The surface this binder covers is a mostly helical patch on a phosphopantetheine attachment site protein from Pseudomonadota, where nonpolar side chains lie among small polar groups and charged residues. The binder is a 69-residue miniprotein that meets the patch with its second and third helices. All structures and binding outcomes here are computed, not measured.

The target sequence, which may be one domain of the protein, is: MSLIDTLQRHISTFISTEADLPADEIDLHSPLGALGVGSLLGTRLIGNLEEHFAVRLRPTLLFEHPSIAELASAVAGIVAGDQQKESAHV

The starting binder is: SPEAARAAEEVIAKYRDRVTDPEDRRDFEWFLRFLAEIPLPPEARRRSLEEHAAKFVSEYEADQRRKAQ

In silico complex, binder last:
């Protein structure tokens, strides 16, 4: 499974759990606000992604990439870049 | 920037005691500090910080009421 697919599933699972939505009702391209993800849940989501994928993320990514698909793509780029930096650093 | 940091700390101080969980308080402060770095005129920056802080705290307090049931 690709990193982007992994991220899409992770974010969808988080939203399904926290916003009480059936997973099959989560549209990857819907605005996160329409899925019930406001400031509190959005900030918790970013923190959850940081911990799970071991990266630093700015919370304003929620405003810059306001759908699951856009956020997953943005975070995938950051995770891939961090893995590359860690390899070069060591 | 020092001006952005002062604006963030002033708004944080206004609301932080209403965010009682240490992890959520850390997230609240983290959020506002990043928001303050968006290049905006000072009055627009203050308005944005106040709006987002109030929204976060309102959602936080609603979430706490739900969990207390």
């Amino acid at each position: 499974m690709s990193l982007i697919d992994t991220l899409q599933r992770h974010i969808s699972t988080f939203i399904s759990t926290e916003a009480d939505l059936p997973a099959d009702e989560i549209d990857l391209h819907s605005p996160l606000g329409a899925l019930g993800v406001g400031s509190l849940l959005g900030t918790r989501l970013i923190g959850n992604l940081e911990e799970h994928f071991a990266v630093r993320l700015r919370p304003t990514l929620l405003f810059e990439h306001p759908s699951i698909a856009e956020l997953a793509s943005a975070v995938a780029g950051i995770v891939a870049g961090d893995q590359q930096k860690e390899s070069a650093h060591v | 920037s020092p001006e952005a940091a002062r604006a963030a700390e002033e708004v944080i101080a206004k609301y932080r005691d209403r965010v009682t969980d240490p992890e959520d308080r850390r997230d609240f402060e983290w959020f506002l500090r990043f928001l303050a770095e968006i290049p905006l005129p000072p009055e627009a920056r203050r308005r944005s910080l106040e709006e987002h802080a109030a929204k976060f705290v309102s959602e936080y307090e609603a979430d706490q009421r739900r969990k207390a049931q």

Each design makes one edit to the incumbent, the best design so far, and is compared with it. An edit is carried forward only if its design becomes the incumbent.

What does E23K do in the binder's second helix?

Predicted affinity is far higher, and this design becomes the incumbent. Glu23 has no lasting contact with the target, while Lys23 just grazes the target's Glu51. Elsewhere, the binder's Tyr60 comes to rest on the target's Leu40. Replacing a negative charge with a positive one near a glutamate plausibly turns repulsion into attraction, though such light contact does not fully explain so large a gain.

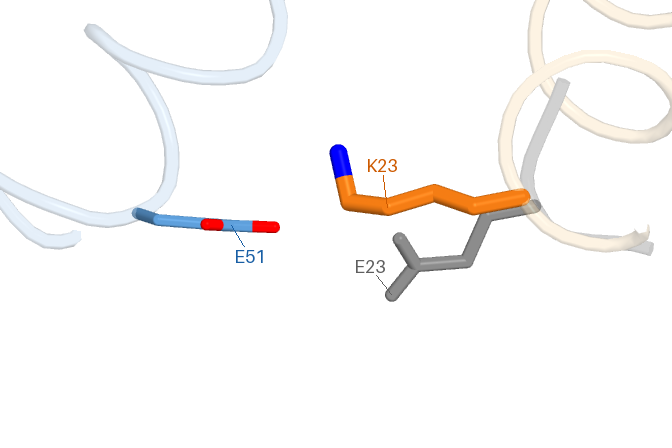
E23K is shown with the target's Glu51, with the old side chain in gray, the new one in orange and the target residue in blue. In every panel, a dashed line is a polar contact in that particular model; the text counts only contacts that most of the models share.

How does F31N, further along that helix, fare?

It is predicted to weaken binding. Phe31 lies against the target's Pro59 and Phe63. Asn31 keeps the proline contact and forms a hydrogen bond to the target's Thr43, but no longer reaches Phe63. The binder's Asp27 and Trp30 also lose Thr43, and Trp30 loses the target's Ile46. The new hydrogen bond seems a poor trade for that packing.

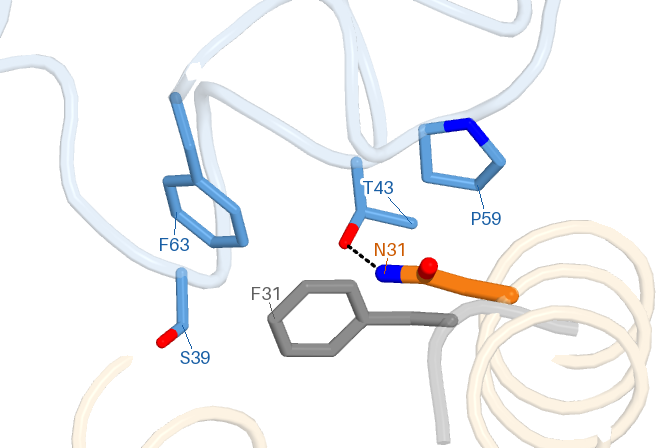
F31N is shown with the target's Ser39, Thr43, Pro59 and Phe63.

What happens with K67W in the third helix?

The design is less likely to bind, by the model. Lys67 sits close to the target's Arg44, a pairing of like charges. Trp67 removes that pairing but finds no steady partner, while the binder's Leu35 picks up contact with the target's Phe63. These contacts do not explain the decline, although a large aromatic group left exposed may carry a cost.

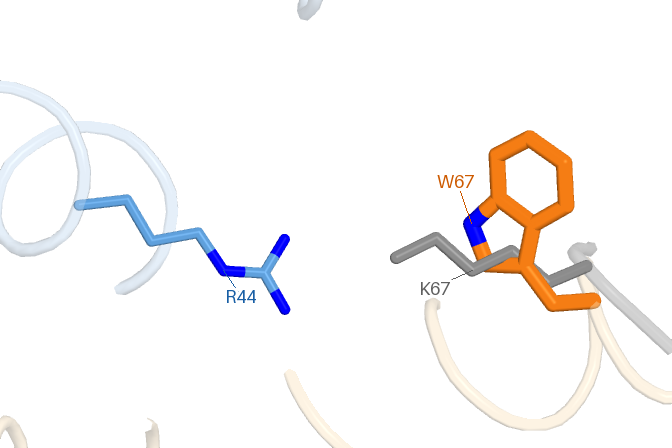
K67W is shown with the target's Arg44.

Does D27L in the second helix change the prediction?

The edit is predicted to be helpful, and it joins E23K in the incumbent. Asp27 rests on the target's Thr43, whereas Leu27 lies against both Thr43 and Arg44. An arginine has a stretch of nonpolar carbons as well as a charged tip, and the aspartate forms no salt bridge with it. Broader packing therefore appears more useful here than a negative charge.

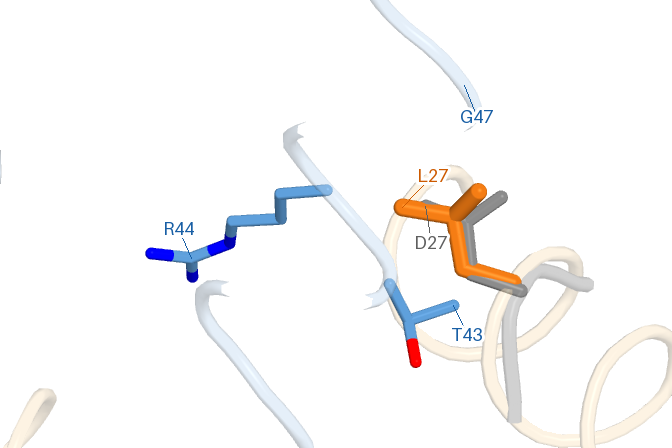
D27L is shown with the target's Thr43, Arg44 and Gly47.

What comes of F34D, also in the second helix?

It is predicted to strengthen binding and is carried forward with E23K and D27L. Phe34 leans on the target's Arg58 and Pro59. Asp34 keeps those contacts, adds a salt bridge to Arg58, and settles against the target's Thr60, with hydrogen bonds to its backbone and side chain. The likely reason for the gain is that a carboxylate can pair with polar groups that a phenyl ring can only cover.

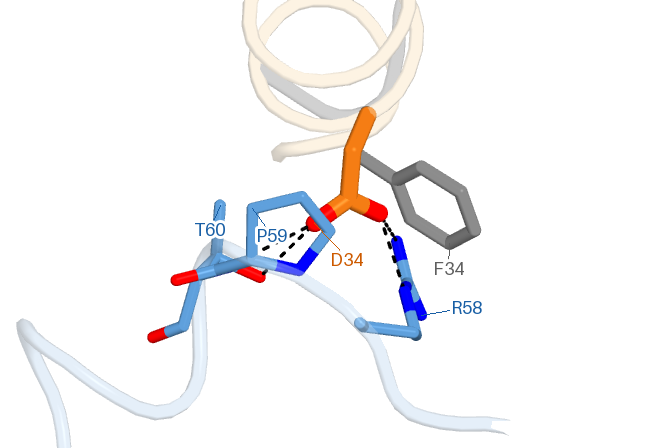
F34D is shown with the target's Arg58, Pro59 and Thr60.

And L35R, at the next position in the helix?

The predicted effect is about neutral, so the incumbent stays. Leu35 packs against the target's Phe63, which Arg35 only brushes. The binder's Asp34 also loses its packing and side-chain hydrogen bond with the target's Thr60. Since the outcome hardly moves, these particular contacts appear dispensable.

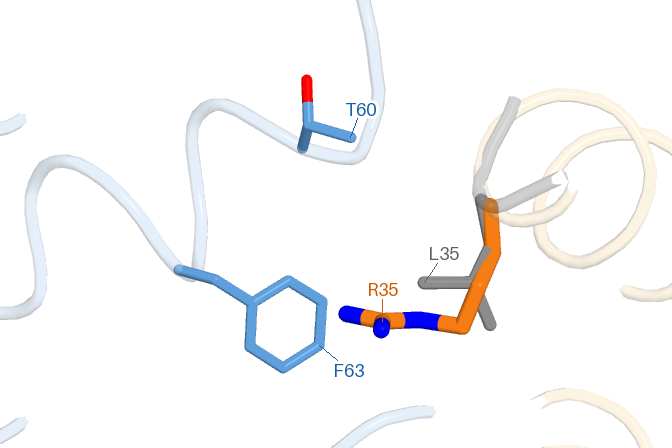
L35R is shown with the target's Thr60 and Phe63.

What does I38N do in the loop after the second helix?

It is predicted to be harmless, but brings no gain and is not kept. Ile38 makes glancing contact with the target's Thr60, and Asn38 makes equally light contact with the target's Arg58. This position seems too peripheral for the change from nonpolar to polar to matter much.

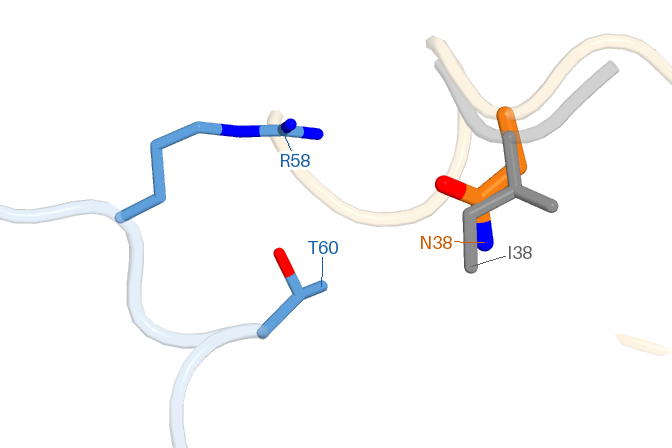
I38N is shown with the target's Arg58 and Thr60.

How does F31K in the second helix compare with the incumbent?

Predicted affinity is about the same, and Phe31 stays. In this incumbent the ring touches the target's Ser39 and Phe63. Lys31 instead forms a hydrogen bond to Ser39 and lies along the target's Thr43 and Pro59. The binder's Leu35, Ile38 and Lys55 gain packing with the target's Thr60, Phe63 and Ser39, respectively. Lysine's long carbon chain may stand in for the ring in a way that the shorter asparagine cannot.

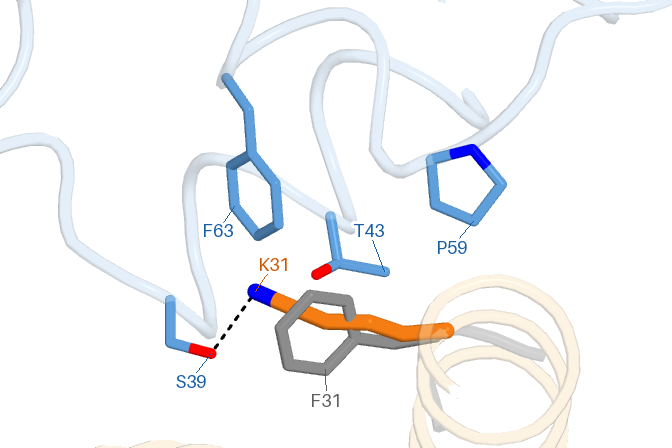
F31K is shown with the target's Ser39, Thr43, Pro59 and Phe63.

What is the effect of F56Q in the third helix?

The predicted effect is negative. Phe56 covers the target's Ser39, Leu40 and Thr43. Gln56 still touches Ser39 and Leu40, and adds hydrogen bonds to the serine's backbone and side chain, but it loses Thr43. A broad nonpolar face probably serves better here, since new hydrogen bonds must repay the cost of taking polar groups out of water.

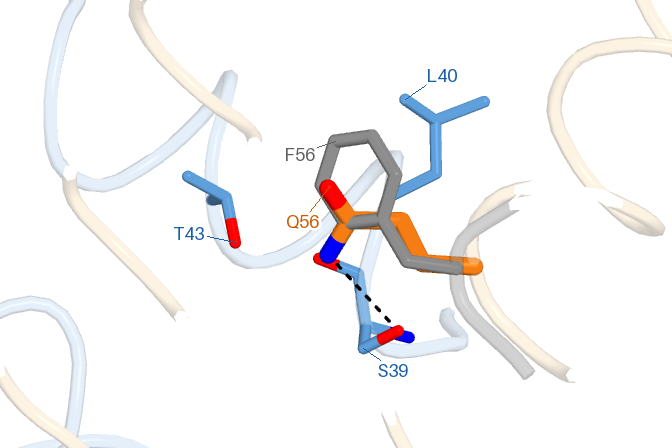
F56Q is shown with the target's Ser39, Leu40 and Thr43.

Does R66N, near the end of that helix, make a difference?

By the model, the design is about as likely to bind as the incumbent, which remains in place. Neither Arg66 nor Asn66 holds a steady contact with the target, so the shorter, uncharged side chain apparently has little to disturb.

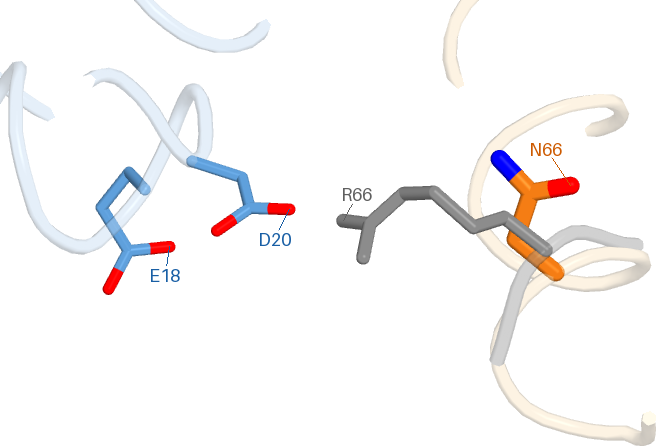
R66N is shown with the target's Glu18 and Asp20.

What about H52Y, earlier in the third helix?

This edit is predicted to be harmful. His52 sits against the target's Phe63. Tyr52 leaves that ring to touch the target's Ser39 and form a hydrogen bond to its Thr43. The binder's Leu27 and Trp30 both lose Thr43, and its Phe31 shifts from Ser39 to Thr43. The larger side chain seems to intrude on a place where the second helix already fits.

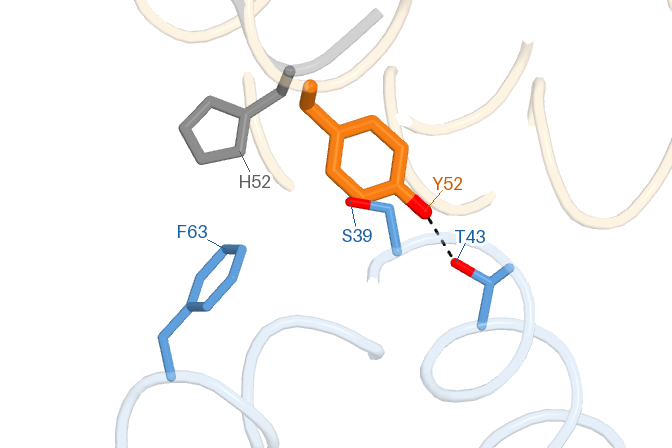
H52Y is shown with the target's Ser39, Thr43 and Phe63.

How does the design with E59Y in the third helix turn out?

Predicted binding is essentially unchanged, and the edit is not carried forward. Glu59 lies against the target's Gly38 and Ser39, with hydrogen bonds to the target's backbone at Ser39 and Leu40. Tyr59 packs against Gly38 and Leu40 without those bonds. The binder's His52 and Phe56 also lose the target's Phe63 and Thr43, respectively. Aromatic packing may roughly offset these losses.

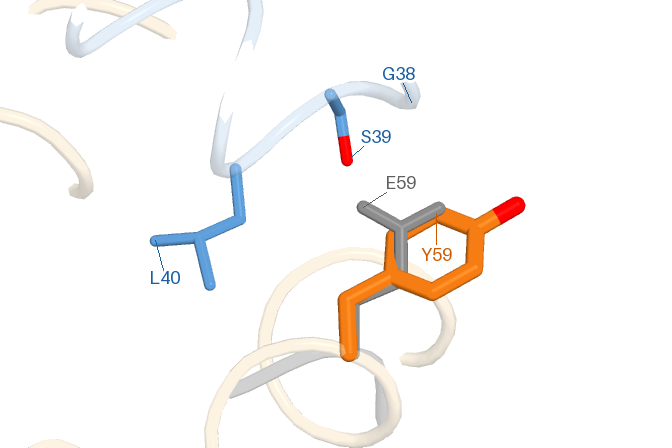
E59Y is shown with the target's Gly38, Ser39 and Leu40.

What follows from L27H in the second helix?

The predicted effect is close to neutral, so Leu27 stays. His27 touches the target's Thr43 and Arg44 just as leucine does, although the binder's His52 loses the target's Phe63. Taken with D27L, this suggests that the position suits a side chain that reaches both residues and carries no negative charge, whether or not it is strictly nonpolar.

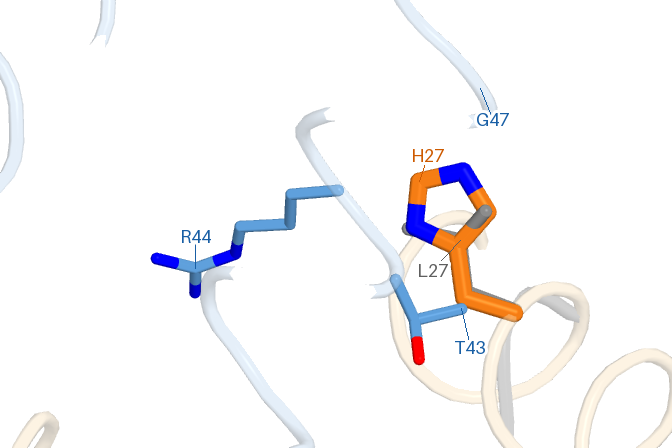
L27H is shown with the target's Thr43, Arg44 and Gly47.

How does F31W in the same helix fare?

It is predicted to be harmless, with no gain that would displace the incumbent. Trp31 keeps the contacts of Phe31 with the target's Ser39 and Phe63 and extends to its Pro59 and Thr60. The binder's Leu35 also reaches Thr60. Phenylalanine, lysine and tryptophan fare alike while asparagine falls behind, so the position appears to need sufficient reach, beyond which extra contact adds little.

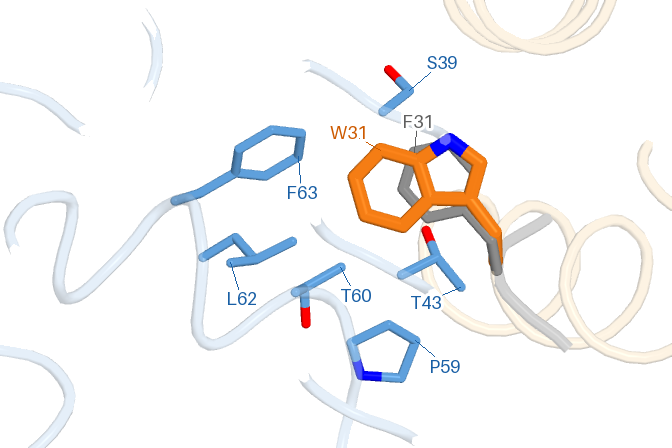
F31W is shown with the target's Ser39, Thr43, Pro59, Thr60, Leu62 and Phe63.

What does W30F do one position earlier?

Predicted affinity is lower. Trp30 spans the target's Thr43, Ile46, Gly47, Glu50 and Pro59, of which Phe30 retains only Pro59. The binder's Phe31 and Tyr60 also lose the target's Ser39 and Leu40, respectively. The edit keeps an aromatic side chain, but the smaller ring apparently cannot bridge the same surface.

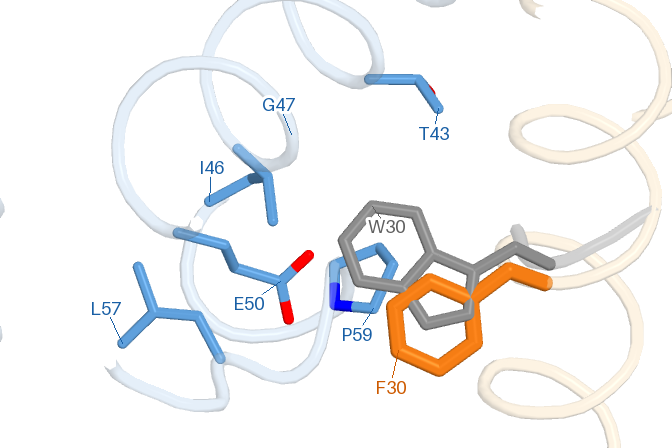
W30F is shown with the target's Thr43, Ile46, Gly47, Glu50, Leu57 and Pro59.

What happens with D34W, a turn further along?

It is predicted to weaken binding, and Asp34 stays. Trp34 rests on the target's Arg58 and Pro59, much as the starting phenylalanine does, but gives up the salt bridge to Arg58 and all contact with the target's Thr60. Both aromatic residues trail aspartate, which supports the inference that this site rewards charge pairing over bulk.

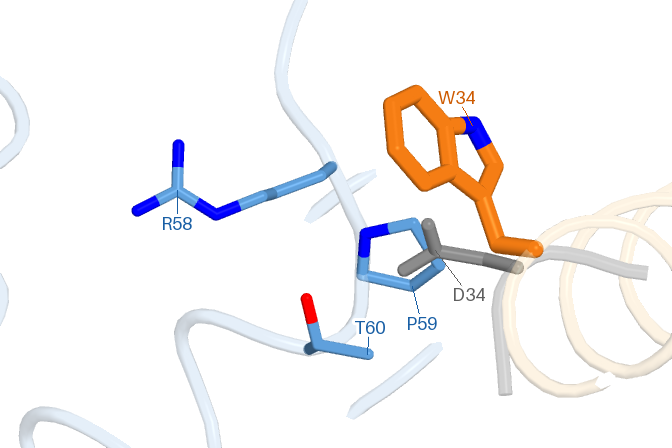
D34W is shown with the target's Arg58, Pro59 and Thr60.

Which design is best overall?

It is E23K+D27L+F34D, whose predicted affinity is far higher than that of the starting binder and whose interface is modelled with confidence.

Its sequence is: SPEAARAAEEVIAKYRDRVTDPKDRRLFEWFLRDLAEIPLPPEARRRSLEEHAAKFVSEYEADQRRKAQ

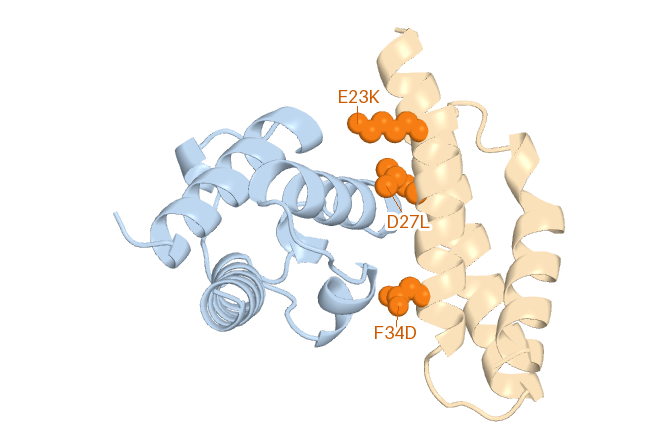
The whole complex is shown with the target in pale blue, the binder in pale orange and the side chains of E23K+D27L+F34D as orange spheres.

What does this target want from a binder?

The predictions favor aromatic packing bordered by well-matched charges. On the binder's second helix, Trp30 spans the target from Thr43 to Pro59, and position 31 needs a long or large side chain such as phenylalanine, tryptophan or lysine. Leucine or histidine at position 27 suits the target's Thr43 and Arg44. Aspartate is favored at position 34, beside the target's Arg58 and Thr60, and lysine is strongly favored over glutamate at position 23, near the target's Glu51.

On the third helix, the predictions favor keeping Phe56 over the target's Ser39, Leu40 and Thr43, and the compact His52 beside its Phe63. The binder's Asp24 and Asp63 form salt bridges with the target's Arg44, though no edit tests their worth. Binder positions 35, 38, 59 and 66 each tolerate the one alternative tried.

The predictions argue against a smaller ring at binder position 30, asparagine at 31, glutamine at 56, tyrosine at 52, and bulky aromatic residues at 34 or 67. In particular, they disfavor trading established packing for a new hydrogen bond unless that packing is replaced too.